Interface edits in a minibinder against a phospholipase/carboxylesterase

The starting design was a 71-residue minibinder that laid two helices and a C-terminal loop against its target, a phospholipase/carboxylesterase family protein from Pseudomonadota. All structures and binding outcomes here came from computational prediction, and none was measured.

Target sequence: MEYPPCVEINPEGDPRHSVIWLHGLGADGNDFVPLLPELRIPADRRVRFVFPNAPMLPVTVNNGYVMPAWYDIYAMDLMAKIDVKGILRSADYLLTLIDQEVERGVASGNILLAGFSQGGVIALAAALRTDKPLAGVMALSTYLPRAVPVDGSVRRRIFQAHGRMDDVVPWQAAMNARRRLEEMGHDLSWHEYDMAHSLCAEEVADMREWMLEVLG

Starting design: MEYELTEEDEERIAELLEQRGGEYLPPEELARMRNFIREQARKMSPEERREFIDRFLRVRFLGGGRPFQER

Modelled complex:
């Protein structure tokens, strides 16, 4: 199984920070590129953006329809049987991307992970599988299946955001993830909005503020 | 047993694609997806078909084909 090339957007000069941002099911690495002008991260932070592409996989709940997916989905109930093997495979891939950023000269503590929906599961899983310092994690409209093994000894800075009317990743799944992350002792900044499974302008403004803090 | 797709089935597919932002997919991807949906649906009873179409499109757009939109 192969992961396609990433979409990469480099700052002027040598990058000091990297943001690795995972898209959701059925999308691709261009999905969040248009958000960058809205974030308005100052050029002096020299932030490199990396948007990986998920491989084309048959998705079981959709009768095997092949689309970009980080892991398989067996049923509409996200808390049902979980493709743990697929999640760990994609999380390990994300860890190799972190290593590549370090090899190119970006300290791991200056690397921020971000993920939307299915991509958020991978971002969290990866961040909780390595003891390398990280700048933080943005967990956007996402959850964290209980079956996914995590390293309880690491502490992360986490921006977690969710829509109150999200009918794709239900509110309870987000609350369960929030509770687990808080219980583990992570530095969690919780954000909720009047939206569905989406990303609103108010959320983008809050992400900007938080990103300026952690990419300082 | 195979069933012909009704005009109502086709209209439902179109409506759900519009609702989920599917009209912004590349034409080739949209055609592949529509053909797959039609092929599967013909193998289902009318009741099963309606549930399948709704589920398929909901799942296909779990990643939100257009996640950032002004609200």
């Amino acid at each position: 199984m192969e992961y396609p090339p990433c979409v990469e957007i480099n700052p002027e000069g040598d990058p000091r920070h990297s943001v690795i941002w995972l898209h959701g099911l059925g999308a691709d690495g261009n999905d969040f590129v248009p958000l960058l002008p809205e974030l308005r991260i100052p050029a002096d932070r020299r932030v490199r953006f990396v948007f990986p592409n998920a491989p084309m996989l048959p998705v079981t709940v959709n009768n095997g329809y092949v689309m970009p997916a980080w892991y398989d989905i067996y049923a509409m109930d996200l808390m049902a049987k979980i493709d743990v093997k697929g999640i760990l495979r994609s999380a390990d891939y994300l860890l190799t991307l972190i290593d590549q950023e370090v090899e190119r000269g970006v300290a791991s503590g200056n690397i921020l992970l971000a993920g939307f929906s299915q991509g958020g599961v991978i971002a969290l899983a990866a961040a909780l599988r390595t003891d390398k310092p990280l700048a933080g994690v943005m967990a956007l409209s996402t959850y964290l299946p209980r079956a996914v093994p995590v390293d309880g000894s690491v502490r992360r800075r986490i921006f977690q955001a969710h829509g109150r009317m999200d009918d794709v990743v239900p509110w309870q799944a987000a609350m369960n993830a929030r509770r687990r992350l808080e219980e583990m002792g992570h530095d969690l900044s919780w954000h909720e909005y009047d939206m569905a499974h989406s990303l609103c302008a108010e959320e983008v403004a809050d992400m900007r503020e938080w990103m300026l803090e952690v990419l300082g | 047993m195979e069933y012909e797709l009704t005009e109502e089935d086709e209209e439902r597919i179109a409506e759900l694609l519009e609702q989920r932002g599917g009209e912004y997919l590349p034409p080739e991807e949209l055609a592949r997806m529509r053909n797959f949906i039609r092929e599967q649906a013909r193998k289902m009873s009318p009741e099963e078909r309606r549930e399948f179409i709704d589920r398929f499109l909901r799942v296909r757009f779990l990643g939100g084909g257009r996640p950032f939109q002004e609200r």

The binder's second and third helices gathered around target Val61, Asn62, Asn63 and Tyr65, covering them with Phe36, Phe52, Phe56 and Val59. In the binder's loop, Leu62 lay against target Leu25 and Val168, and Phe68 reached a patch formed by target Leu35, Glu38, Leu199 and Val204. Each trial edited the best design so far, called the parent.

Trial 1 changed Phe68 to Tyr and gave a better predicted binder, which became the parent. The ring kept target Leu35 and met Pro34 in place of Glu38, Leu199 and Val204. Tyrosine adds a hydroxyl that could suit a partly exposed site, but no new hydrogen bond appeared, so the contacts left the gain unexplained.

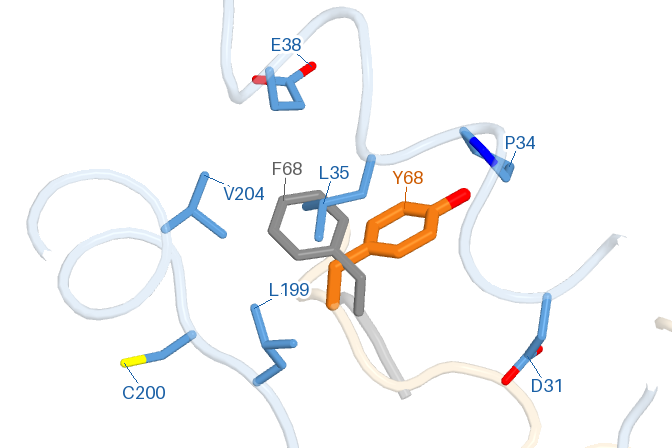
Phe68 to Tyr, with the old side chain gray, the new one orange and target residues, including Pro34, Leu35 and Glu38, blue. Throughout, dashed lines are the polar contacts of just the one model drawn; the description keeps to bonds found in a majority of the models.

Trial 2, Gly63 to Met, scored above the parent and was carried forward. Glycine had offered only a backbone hydrogen bond to target Leu25. Methionine settled against target Leu25, Leu78 and Val168, taking over packing from binder Leu62, while its backbone bonded to target Ser117 and His197. Binder Arg58 also gained a salt bridge to target Asp167. A long, flexible side chain probably suited this hydrophobic cluster.

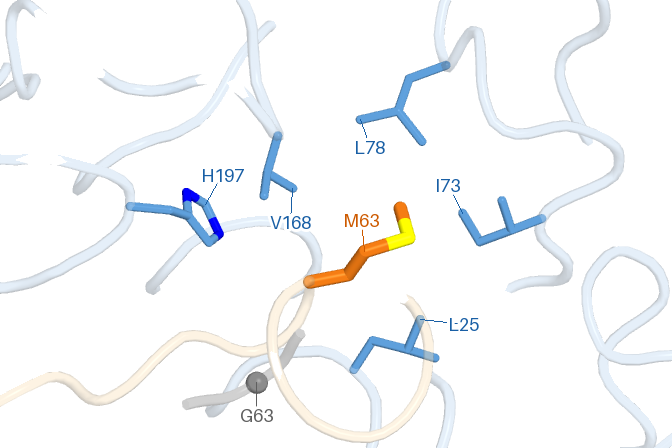
Gly63 to Met among target Leu25, Leu78, Val168 and His197, with the old binder overlaid on the new pose.

Trial 3 combined Gly64 to Leu, Arg66 to Leu and Tyr68 to Phe, and the result was a poorer predicted binder. Leu64 found target Gly26 and Ala27, but position 66 lost its backbone bond to target Ser198. The ring at 68, which in this parent touched target Leu35, Glu38 and Val204, kept only Leu35. Other loop backbone bonds disappeared too, suggesting a disturbed loop, though no single edit could be blamed.

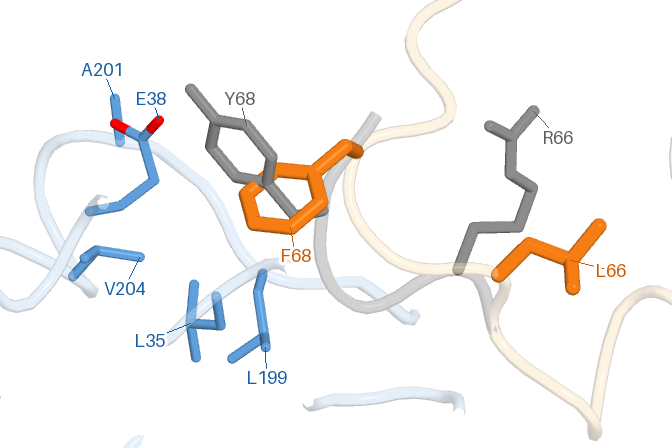
Tyr68 to Phe and Arg66 to Leu, shown with target Leu35, Glu38 and Val204.

In trial 4, Val59 to Leu scored below the parent. Leucine retained valine's contacts with target Val61, Asn62 and Met76 and added Leu25. However, binder Phe56 lost its backbone bond to target Asn62, and binder Arg58 left target Met76. The larger side chain may have nudged the helix out of place, costing more than it added.

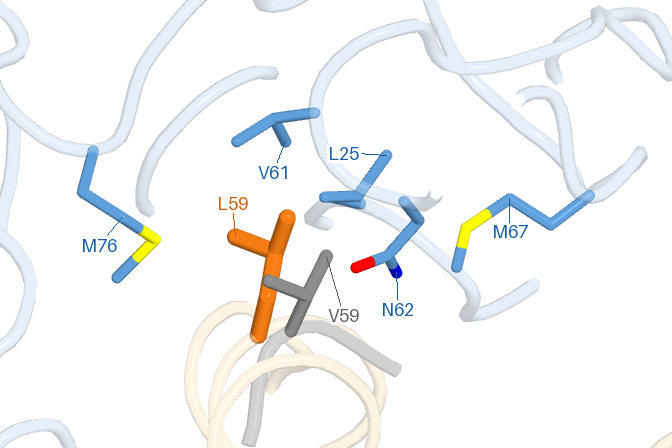
Val59 to Leu beside target Leu25, Val61, Asn62 and Met76.

Trial 5 changed Glu29 to Arg and produced a far poorer predicted binder. Glutamate had hydrogen bonded to target Tyr65, and arginine's side chain cannot replace it as an acceptor. That loss or the reversed charge may have mattered, but the variant could not be placed reliably on the target.

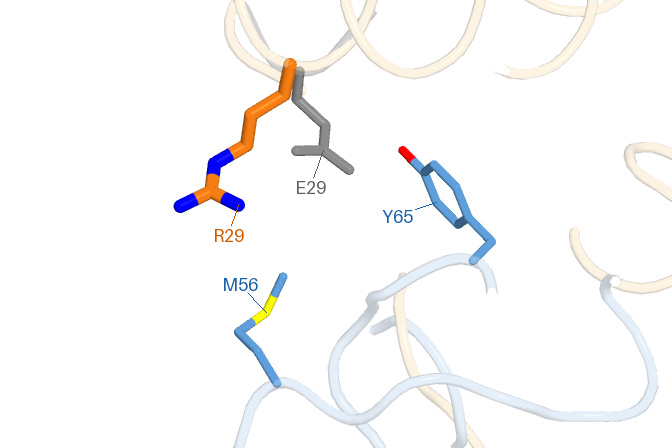
Glu29 to Arg, overlaid on the parent's pose near target Met56 and Tyr65.

Trial 6 paired Met63 to Ser with Gly64 to Phe and scored far below the parent. Position 63 gave up its hydrophobic packing and backbone bonds, and both new residues merely grazed target Asp31. A small polar serine could hardly replace methionine, and phenylalanine may have been too bulky for the turn, but their effects were not separated.

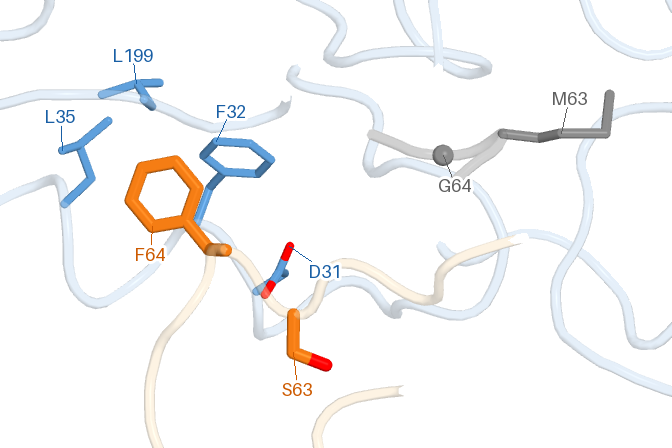
Met63 to Ser and Gly64 to Phe near target Asp31 and Phe32, with the old binder overlaid on the new pose.

Trial 7, Pro67 to Glu, scored about level with the parent and was not kept. Proline had rested on target Asp31 and Phe32 and made a backbone bond to Leu199, whereas glutamate only brushed target Ser198. A new backbone bond from binder Gly64 to target Leu25 may have compensated. Binder Glu29 also lost its bond to target Tyr65, so that bond alone seemed unlikely to explain trial 5.

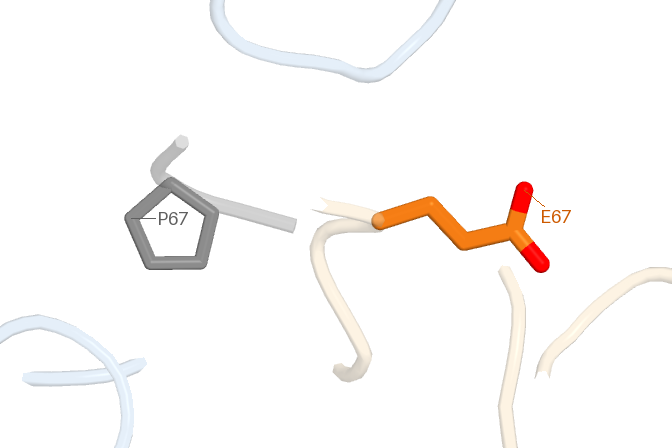
Pro67 to Glu, with the old binder overlaid on the new pose.

Trial 8 made three edits, Glu29 to Leu, Phe36 to Tyr and Arg60 to Phe, and yielded a much poorer predicted binder. Tyr36 added bonds to the backbone of target Asn63 and Tyr65, but Leu29 made no lasting contact. Phe60 lay against target Tyr65 and Met67 without arginine's bond to the Gly26 backbone. Binder Arg32 and Met33 also let go of target Tyr65. Together, these losses probably outweighed the new bonds.

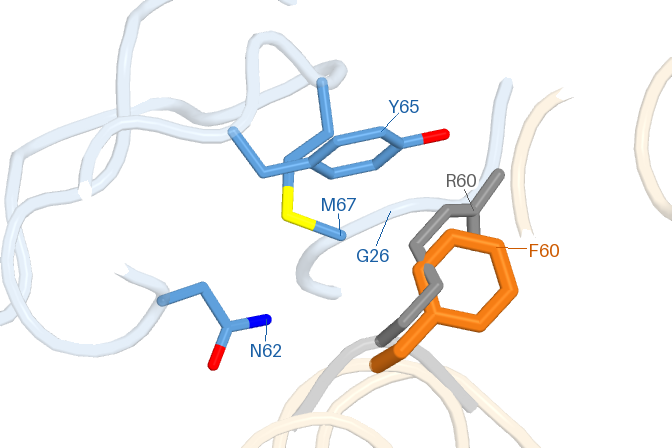
Arg60 to Phe among target Gly26, Tyr65 and Met67.

In trial 9, Phe52 to Arg scored far below the parent. Phenylalanine had leaned on target Asn63, and the variant had no dependable placement. The ring may also have supported the binder's own helical core, where a charge would be costly.

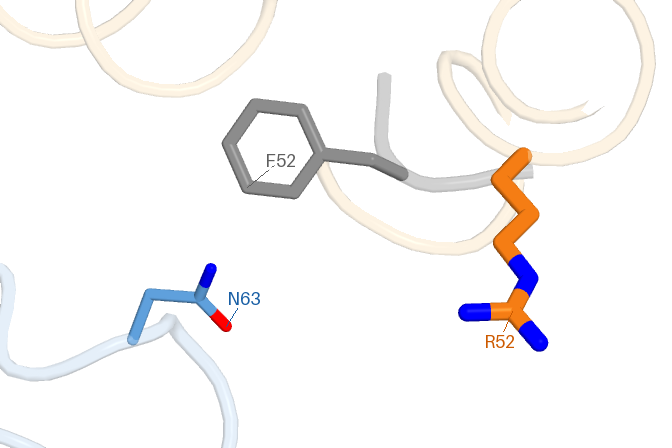
Phe52 to Arg, overlaid on the parent's pose beside target Asn63.

Trial 10 changed Tyr68 to Phe and left predicted binding essentially unchanged, so tyrosine stayed. Phenylalanine held on to target Leu35 and traded Glu38 and Val204 for Ala201. Either ring apparently served here, suggesting that tyrosine's advantage in trial 1 depended on the surrounding loop.

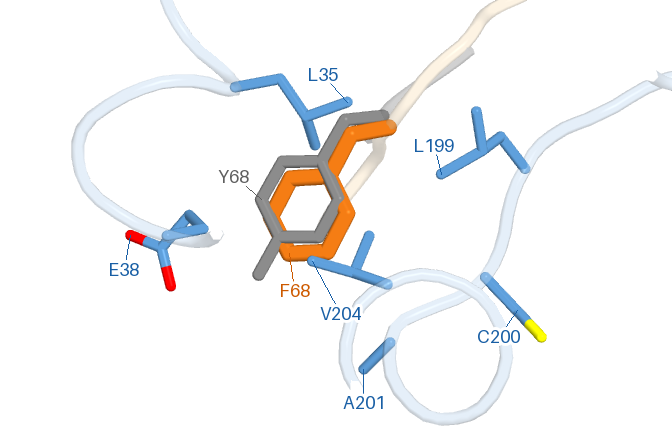
Tyr68 to Phe near target Leu35, Glu38, Ala201 and Val204.

Trial 11 combined Leu62 to Met with Met63 to Gly, giving a better predicted binder and a new parent. Leu62 had only skimmed target Val168 and His197. Met62 now nestled against target Leu25 and Val168 with a backbone bond to His197, while Gly63 recovered its backbone bond to target Leu25. This design differed from the trial 1 design only by Met62, which suggested that methionine fitted the cluster better than leucine.

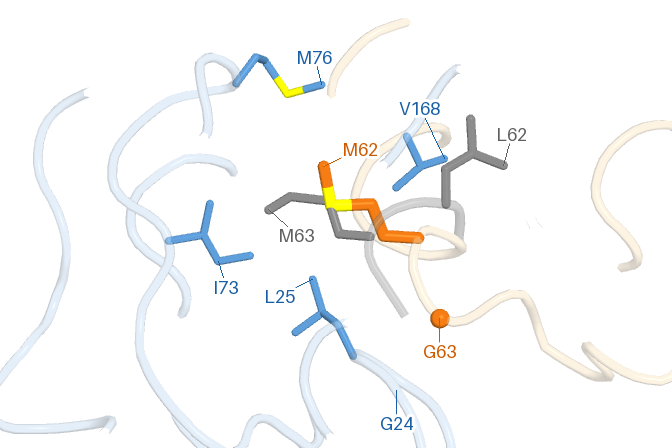
Leu62 to Met and Met63 to Gly near target Leu25 and Val168, with the old binder overlaid on the new pose.

Trial 12, Asn35 to Glu with Arg60 to Phe, scored far below the parent. Position 35 had no persistent target contact before or after. Phe60 still touched target Gly26 and Met67 but lost Tyr65 and the bond to the Gly26 backbone, and binder Tyr68 slipped off target Glu38 and Val204. As in trial 8, removing arginine's hydrogen bond donor was a plausible cause, though Phe60 was not tested alone.

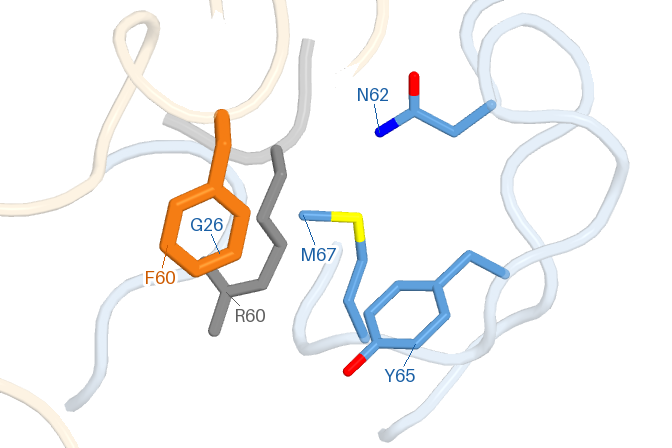
Arg60 to Phe beside target Gly26, Asn62, Tyr65 and Met67.

Trial 13 changed Phe52 to Asn, and the variant was a far poorer predicted binder. No trustworthy pose emerged to show what became of the contact with target Asn63. Since asparagine is neutral, the loss of a large hydrophobic ring offered a better common explanation for this trial and trial 9 than charge did.

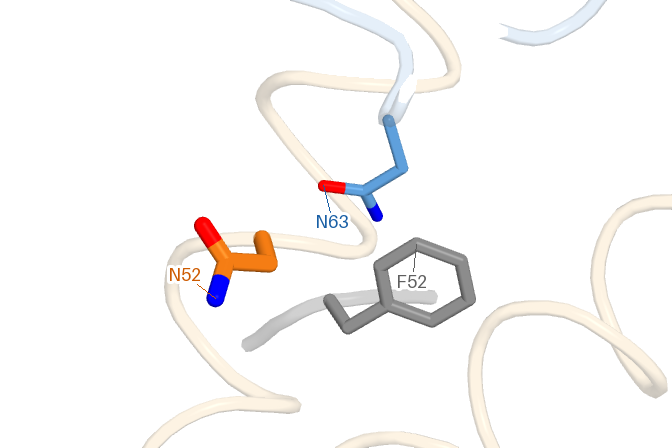
Phe52 to Asn beside target Asn63.

Trial 14 changed binder Leu25 to Val, Arg58 to Leu and Pro67 to Tyr and scored above the parent, so all three edits were kept. Leu58 preserved the packing against target Met76 while dropping a bond to the Asp167 backbone. Tyr67 gave up proline's contacts with target Phe32, Phe116 and Ser198, and binder position 25 had no steady partner in either form. Leucine may have suited the nonpolar Met76, but the contacts did not explain the gain or single out an edit.

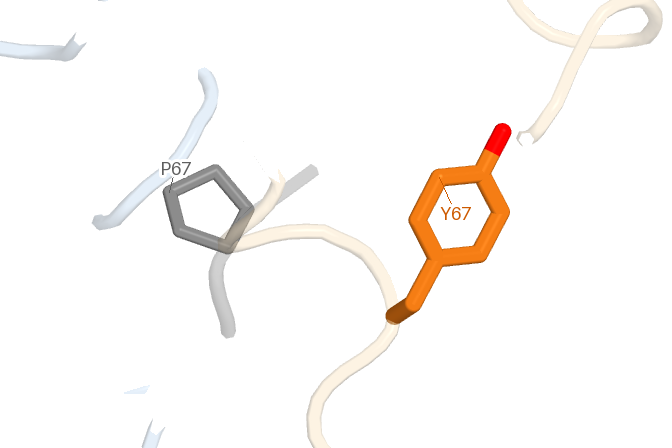
Pro67 to Tyr, with the old binder overlaid on the new pose.

Trial 15 paired Phe52 to Ile with Tyr68 to Gln and gave a much poorer predicted binder. Ile52 still touched target Asn63, although binder Gln40 lost its bond to that residue. Tyr68 had covered target Leu35, Glu38 and Val204 and bonded to Glu38, whereas glutamine scarcely reached target Leu199. Binder Tyr67 moved onto the vacated patch without rescuing the design. Losing either aromatic ring could have been responsible.

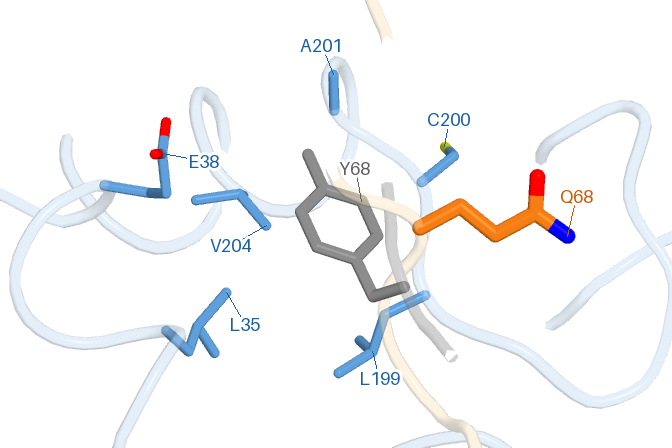
Tyr68 to Gln near target Leu35, Glu38, Leu199 and Val204.

The best design came from trial 14 and was a far better predicted binder than the start. It carried Leu25 to Val, Arg58 to Leu, Leu62 to Met, Pro67 to Tyr and Phe68 to Tyr.

Final design: MEYELTEEDEERIAELLEQRGGEYVPPEELARMRNFIREQARKMSPEERREFIDRFLLVRFMGGGRYYQER

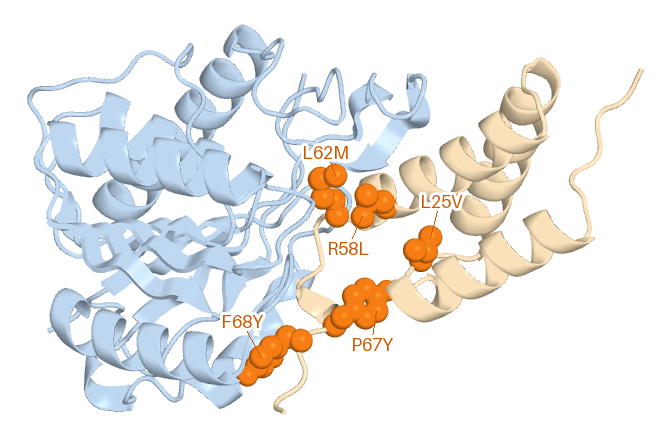
The final complex, with the target pale blue, the binder pale orange and side chains that differ from the start as orange spheres.

On the binder's helices, the predictions favored keeping aromatic Phe36, Phe52 and Phe56 around target Asn62, Asn63 and Tyr65, with the most direct evidence for Phe52. They also favored a compact Val59, an acidic Glu29 and, less certainly, Arg60 as a donor to the target's Gly26 backbone. In the loop, they preferred Met62 against target Leu25 and Val168, followed by Gly63, and an aromatic residue at 68 against target Leu35, while position 67 tolerated very different side chains. The changes to avoid, by these predictions, were polar residues at 52, arginine at 29 and leucine at 59. Bulk at 64, phenylalanine at 60 and glutamine at 68 also looked unfavorable, though each was seen only alongside other edits.